Mutational analysis of a nanobody against an NlpC/P60 family protein

Target, an NlpC/P60 family protein from the Terrabacteria group: MNVQETTNSQVSFSSKGAAIYQAALSQVGAIQDCTMLVTNALKSVGINYHDWPAGYMSLGTIVSASEAQPGDLIYYANGGMGLAHIAVYAGNGKAIHGGWLGNQTVVNSADIGSGAVYIRVK

Starting nanobody: QVQLQESGGGLVQAGGSLRLSCAVSGISIRNYDMYWYRQAPGKQRELVAIILDDGITIYADSAKGRFTISRDNTKNTVYLQMDNLKPEDTAVYYCNALNDYRSYWGQGTQVTVSS

Folding the sequences together gives this model.
């Protein structure tokens, strides 16, 4: 429990991602838009934030798709029909999306739309 | 015409088991992620389990270790094996088929677990 700042930081990144992922997964089936899904998931790690999808990029650092881990956020400049979108990466090329087919929260492909940017929440 | 028909519900004593089936017609489930949800009276519908089109399974915390989702693409059917049932598992259980474009729902099957 001593001299753990570097270890705690790296464990914190893993722990934050895991917590965000589990909080998003617990919402599958809820009727809500994409930003509400992510806002509610971020509460699990003490972040109270609600904005348009692009705003969530300010909450962390960009990571490559190959380095992405469950709990990273995915911002899409175009998530479909010309609208920006935000989701929670679930691993294995899948993501948790709010606002799906009548505002359903679902697990579906992470490879949707265009302009995807992966964000590791800090 | 797409239909999802749940069956296998009923009354069971706590500690018992049930196997739910969701027989699907009108589409091939091969290209769909398949979900089980449940809804108890006065509560919001909640996720129980998912089996993705590639066979990966995902479980809600309430189901882990007790429930098993499976699919048989040749019979176009999805199953939920429920073991060690508890009164809090009492709910209507719904099957849902989802891909990028479509979401289809069954009518539900009642599961009642008596103490």
């Amino acid at each position: 429990m001593n001299v753990q700042e570097t270890t705690n930081s790296q464990v914190s990144f893993s722990s934050k991602g895991a917590a965000i992922y589990q909080a998003a997964l617990s919402q599958v089936g809820a009727i809500q838009d994409c930003t509400m899904l992510v806002t509610n998931a971020l509460k699990s790690v003490g972040i109270n934030y609600h904005d348009w999808p692009a705003g969530y990029m300010s909450l962390g650092t960009i990571v490559s798709a190959s380095e992405a881990q469950p709990g990273d956020l995915i911002y899409y400049a175009n998530g479909g029909m010309g609208l920006a979108h935000i989701a929670v990466y679930a691993g294995n090329g899948k993501a948790i999306h709010g606002g799906w087919l009548g505002n359903q929260t679902v697990v579906n492909s992470a490879d949707i739309g265009s302009g995807a940017v992966y964000i590791r929440v800090k | 015409q797409v239909q999802l028909q749940e069956s296998g519900g009923g009354l069971v004593q706590a500690g018992g088991s049930l196997r739910l089936s969701c027989a699907v017609s009108g589409i091939s489930i091969r290209n769909y992620d398949m979900y089980w949800y449940r809804q108890a009276p006065g509560k919001q519908r909640e996720l129980v389990a998912i089996i993705l089109d590639d066979g990966i399974t995902i479980y809600a915390d309430s189901a882990k270790g007790r429930f098993t989702i499976s699919r048989d693409n040749t019979k176009n059917t999805v199953y939920l094996q429920m073991d060690n049932l508890k009164p809090e598992d009492t709910a209507v259980y719904y099957c849902n088929a989802l891909n990028d474009y479509r979401s289809y729902w069954g009518q539900g099957t009642q599961v009642t677990v008596s103490s």

The site comprised the target's helical Y21, Q22 and L25, strand residues A90, K94, W100 and Q104 through N108, and loop residues V28, G29, N92 and L101. Numbering is sequential along each chain, not an antibody scheme. All structures and binding effects were computed and would need experiments to confirm them.

Initially, the nanobody's Y35 (CDR1) and framework Y37, R45 and L47 engaged the target's V28–G29 loop. In CDR2, I50, L52, I56 and I58 rested on target V107, K94, N92 and L25, respectively. In CDR3, L98 met target V106, and D100 hydrogen-bonded to target N108. Each mutant was made from, and compared with, the best design so far, called the working design.

1. L52D/L98V/S103G was predicted to bind worse than the start. The mutations put a charge where L52 had packed on target K94, shortened the leucine on target V106, and removed a CDR3 serine that grazed target L101 and Q104. No reliable binding orientation emerged, leaving the cause unresolved.

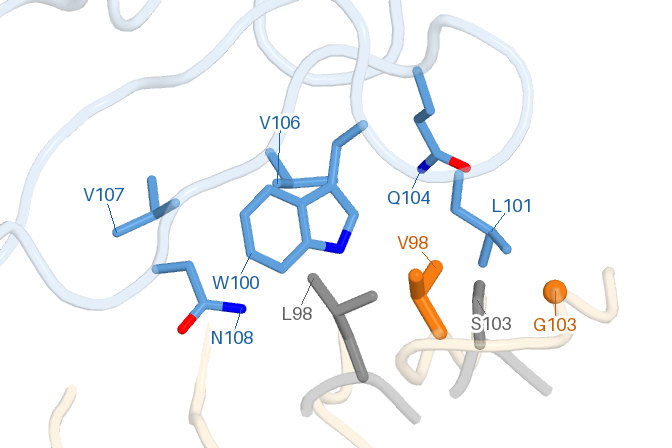
L98V and S103G near target W100, L101 and V106, with old side chains gray, new ones orange and target residues blue. Each close-up shows one of several predicted models, with close polar atoms joined by dashes; only those that persist from model to model count as bonds in the text.

2. L52F/I56Y was predicted to boost binding greatly and became the working design. F52 kept the leucine's contact with target K94 and also reached V107, while Y56 lay against target N92 as the isoleucine had. The broader ring at 52 probably covered more nonpolar surface, although the mutations were not tested separately.

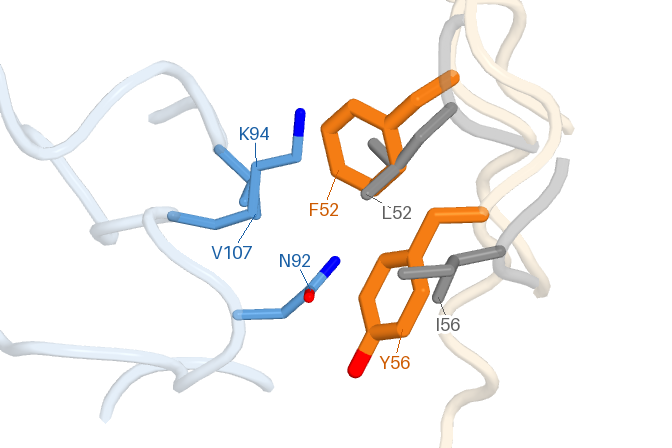
L52F and I56Y with target N92, K94 and V107.

3. For Y35D/Y59A/L98G, the predicted effect was strongly negative, and the complex could not be modelled with confidence. Y35 had packed on target V28 and hydrogen-bonded to the V107 backbone, L98 had covered V106, and Y59 (CDR2) had only brushed L25. The smaller replacements plausibly left nonpolar surface uncovered.

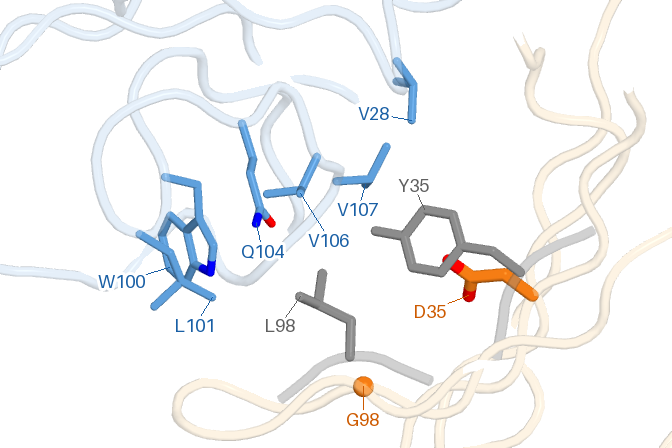
Y35D and L98G with target V28, V106 and V107.

4. D33N/Y56D/Y101F was predicted to improve binding, and all three mutations were carried into the working design. In CDR1, position 33 went from grazing target V107 to hydrogen-bonding with N108. Position 56 traded packing on target N92 for a salt bridge with K94. The nanobody's D54 also paired with that lysine, and its D100 gained packing on target W100. Position 101 (CDR3) remained marginal to target L101. The new polar partnerships probably helped, but their shares were not isolated.

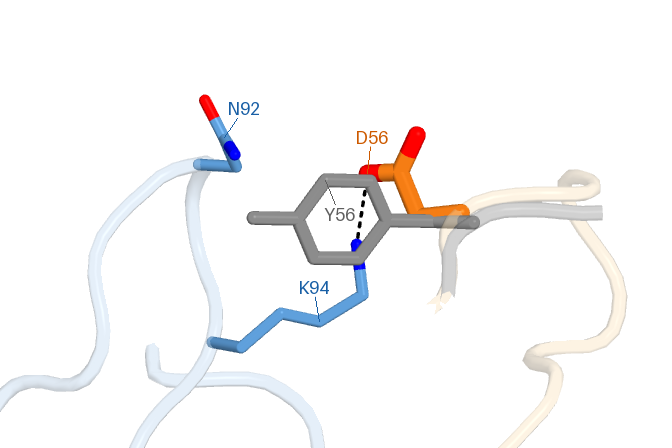
Y56D with target N92 and K94.

5. Y35F/I50V/L98F ranked far worse and gave no dependable model. F35 lacked the hydroxyl needed for the bond to the target's V107 backbone, and V50 shortened another contact with V107. A rigid ring at 98 may also have fitted poorly where leucine now lay against target W100 and V106.

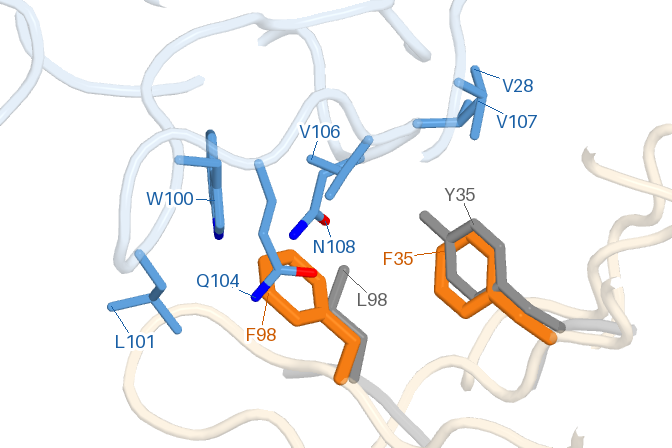
L98F and Y35F with target V28, W100, V106 and V107.

6. Y35L/I58A was predicted to diminish binding sharply, with the nanobody's placement uncertain. Leucine could not reproduce the hydrogen bond from Y35 to target V107, and alanine offered little of the bulk that I58 had set against helical L25. Either loss could have contributed.

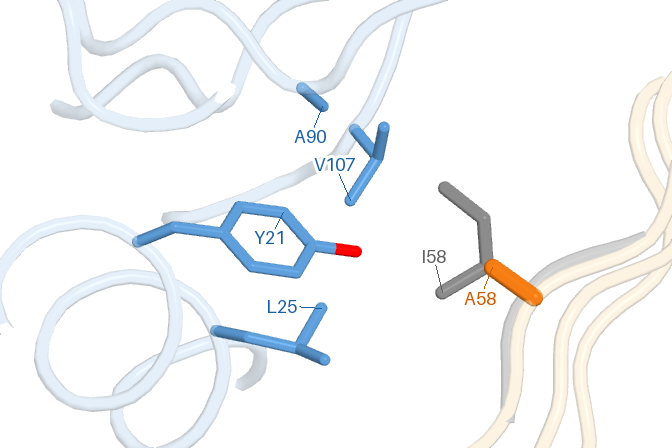
I58A with target Y21, L25, A90 and V107, the mutant laid onto the earlier design's pose.

7. The predicted effect of D54I/F101V was negative. The CDR2 salt bridge from D54 to target K94 gave way to a glancing isoleucine contact, whereas position 101 hardly met target L101 before or after. Lost charge pairing was the likelier explanation.

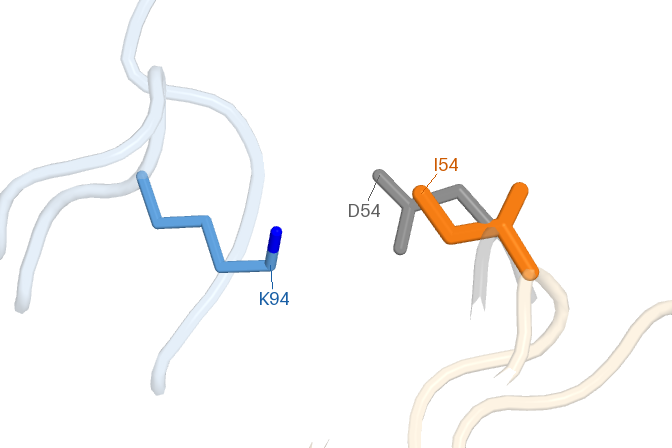
D54I with target K94.

8. Y35L/L98V/D100S was predicted to bind much worse, and no trustworthy complex was obtained. It replaced the tyrosine spanning target V28 and V107 and shortened both CDR3 residues that had rested on target W100, so several supports were probably weakened together.

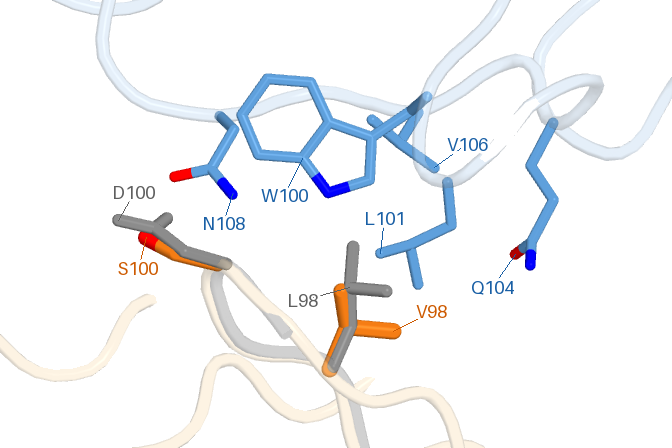
L98V and D100S with target W100, V106 and N108, the mutant laid onto the earlier design's pose.

9. Y59W/L98I/F101L ranked worse. I98 retained the leucine's packing on target V106 but lost that on W100. Positions 59 and 101 still only skimmed target L25 and L101, respectively. Since isoleucine and leucine are isomers, this suggested that shape mattered at 98 as well as hydrophobicity.

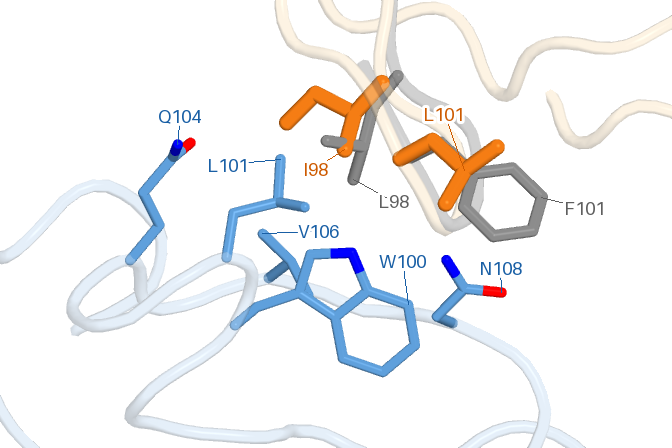
L98I and F101L with target W100, L101 and V106.

10. F52Y/L98M was predicted to impair binding severely. It added a hydroxyl to the ring lying on target K94 and V107, and put a flexible, unbranched chain in place of the leucine on W100 and V106. Without a credible model of the complex, the contacts could not explain so large an effect from such conservative mutations.

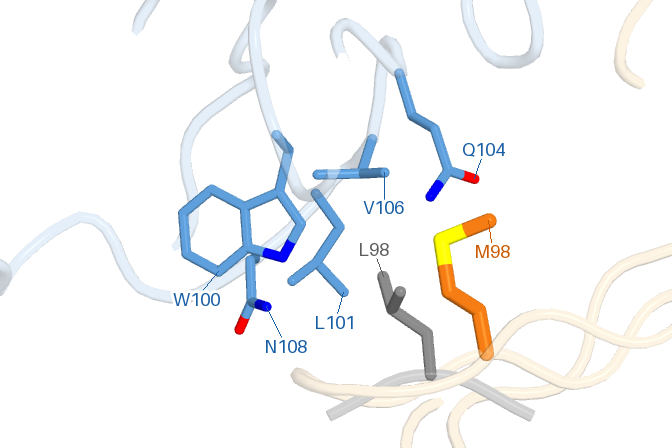
L98M with target W100, V106 and N108.

11. A large negative effect was predicted for I50V/F52Y/L98G, whose orientation on the target was unresolved. Both CDR2 residues that had packed on target V107 were altered, and glycine left no side chain for target W100 and V106. Reduced nonpolar packing was a plausible cause.

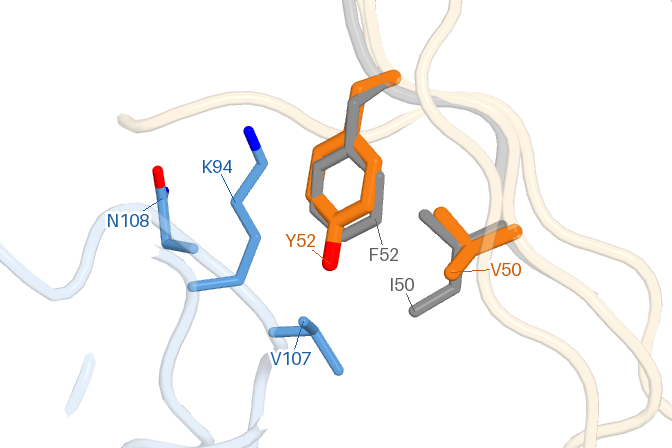
F52Y and I50V with target K94, V107 and N108.

12. F52R/D100N ranked much worse, and the nanobody adopted a different pose. Position 52 left target K94 and V107, with the arginine packing on target S58 and hydrogen-bonding to its backbone. Position 100 left target W100 for a hydrogen bond to the backbone of target H50. A positive charge beside K94 may have disfavored the original arrangement.

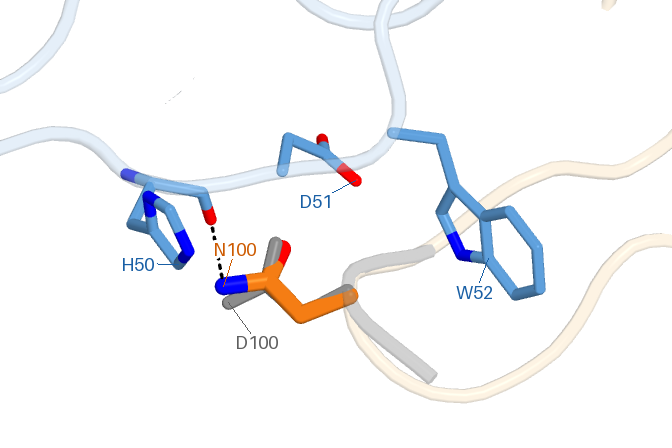
D100N with target H50, D51 and W52, the old binder laid onto the new pose.

13. F52N/I58Y/L98I was predicted to bind far worse and could not be placed reliably. A small amide replaced the ring on target K94 and V107, a bulky ring replaced the isoleucine on L25, and the side chain on W100 and V106 was reshaped. Any of these could have spoiled the fit.

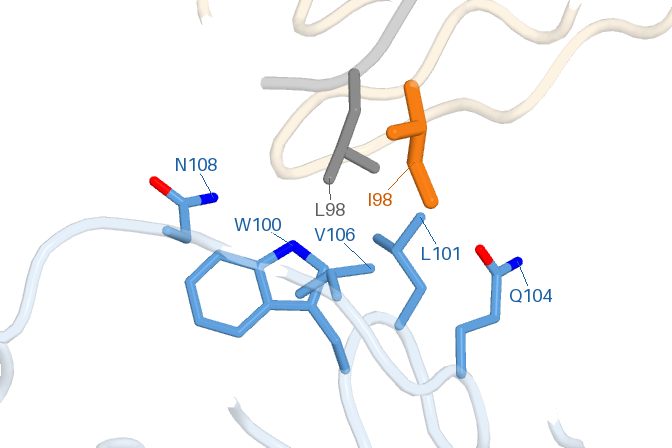
L98I with target W100, V106 and N108.

14. N99H/R102E was predicted to diminish binding. These CDR3 residues had been peripheral, N99 skimming target W100 and N108, and R102 skimming L101. Neither replacement held a steady contact, and the nanobody's D100 lost its packing on target W100, suggesting an indirect effect on the loop.

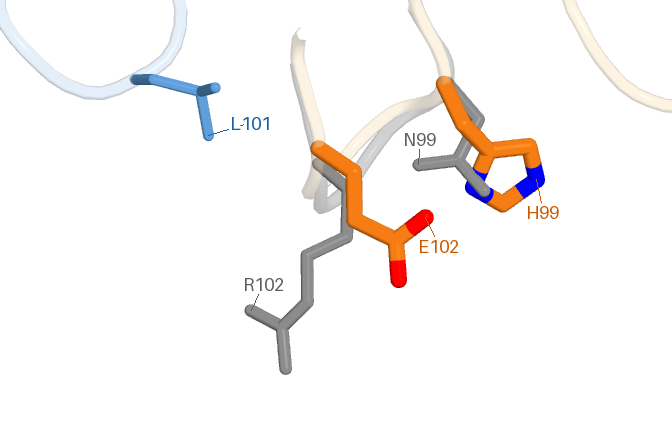
N99H and R102E with target L101.

15. With N99F/D100Y/F101L, the predicted effect was markedly negative. F99 lost the asparagine's light contacts, and Y100 merely grazed target L101, whereas D100 had packed on target W100. The new leucine at 101 did pack on target L101, more than the phenylalanine had, but apparently could not compensate.

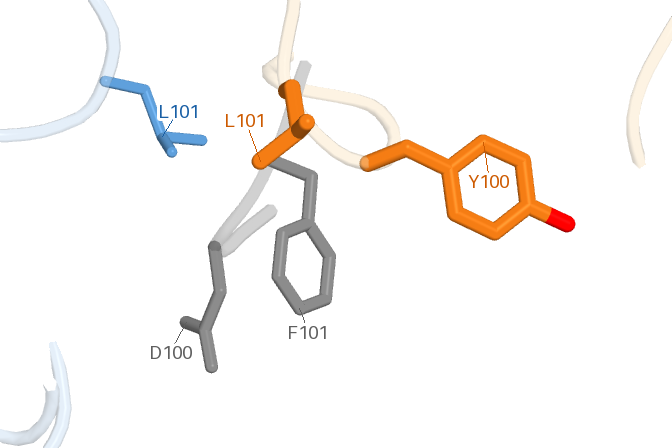
D100Y and F101L with target L101, the old binder laid onto the new pose.

16. F52L/D56T ranked far worse. Back as leucine, position 52 kept target K94 but lost V107, and neutral T56 only brushed the lysine that D56 had salt-bridged. The nanobody's I58 gained packing on target V107, while its D100 came off target W100. The result was consistent with a preference for both the ring and the acid in CDR2.

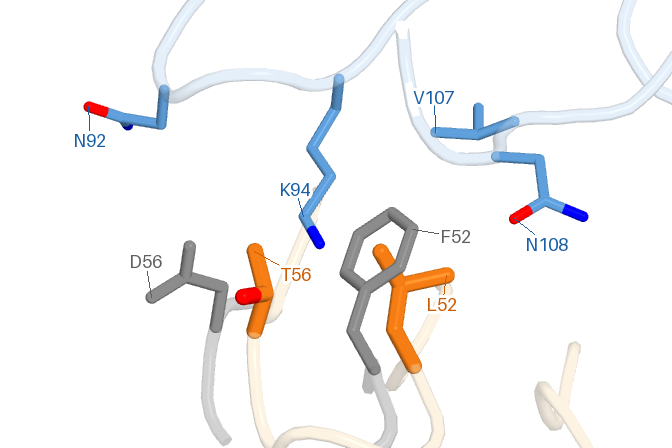
F52L and D56T with target N92, K94 and V107.

17. Y35R/L98K was predicted to impair binding heavily, and no convincing orientation was found. Long, positively charged side chains replaced residues that had covered target V28, W100 and V106. Burying charges against these largely nonpolar surfaces would probably be costly.

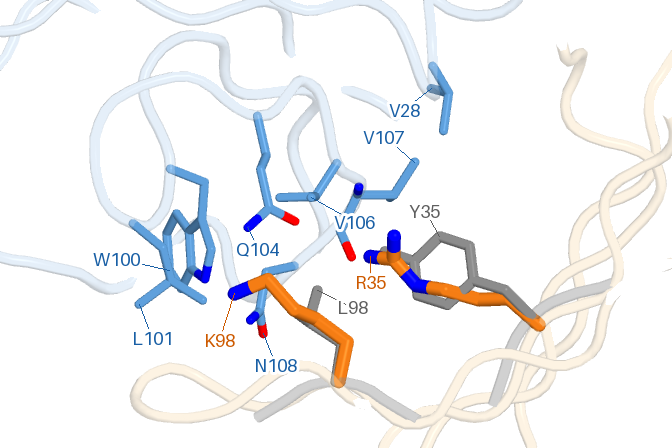
L98K and Y35R with target V28, W100, V106 and V107, the mutant laid onto the earlier design's pose.

18. F52P/L98V was predicted to bind much worse. P52 still packed on target K94 but no longer on V107, and V98 scarcely reached target W100 and V106, which leucine had covered. The salt bridge from D56 to target K94 also disappeared, perhaps because proline constrained the CDR2 backbone.

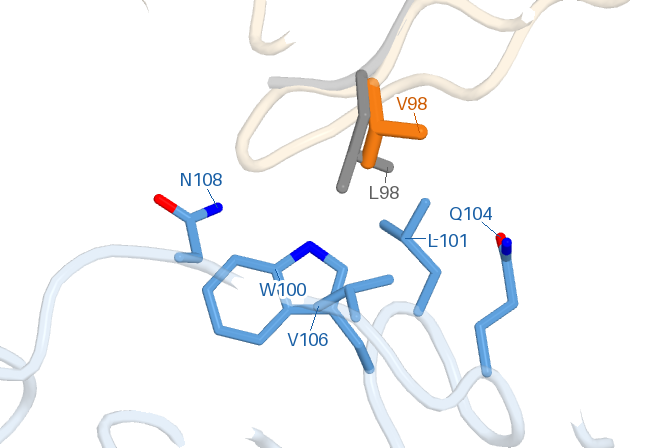
L98V with target W100, V106 and N108.

The best design overall was mutant 4, which ranked far better than the start and had a confidently predicted interface. It differed from the start by D33N/L52F/I56D/Y101F.

Final nanobody: QVQLQESGGGLVQAGGSLRLSCAVSGISIRNYNMYWYRQAPGKQRELVAIIFDDGDTIYADSAKGRFTISRDNTKNTVYLQMDNLKPEDTAVYYCNALNDFRSYWGQGTQVTVSS

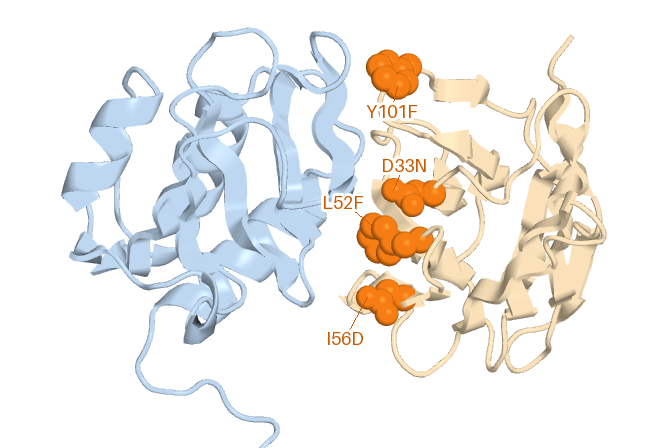
The final complex, with the target pale blue, the nanobody pale orange and side chains that differ from the start as orange spheres.

The predictions favored a nanobody that covered the target's nonpolar patches closely and added a few matched polar contacts. Position 35 favored tyrosine, able both to pack on target V28 and to hydrogen-bond to the V107 backbone. Position 52 favored phenylalanine spanning target K94 and V107, with aspartates at 54 and 56 pairing with that lysine. Leucine at 98 suited target W100 and V106, supported by the nanobody's D100, and N33 supplied a hydrogen bond to target N108. Aliphatic I50 on target V107, I58 and L47 on L25, and aromatic Y37 on V28 and G29 completed the interface.

The predictions argued against replacing Y35, putting polar, charged or smaller residues at 52, neutralizing 54 or 56, and resizing or reshaping L98. Bulkier residues at 59, 99 and 100 brought no evident benefit. Every mutant combined mutations, so these preferences were inferred from recurring patterns rather than established one position at a time.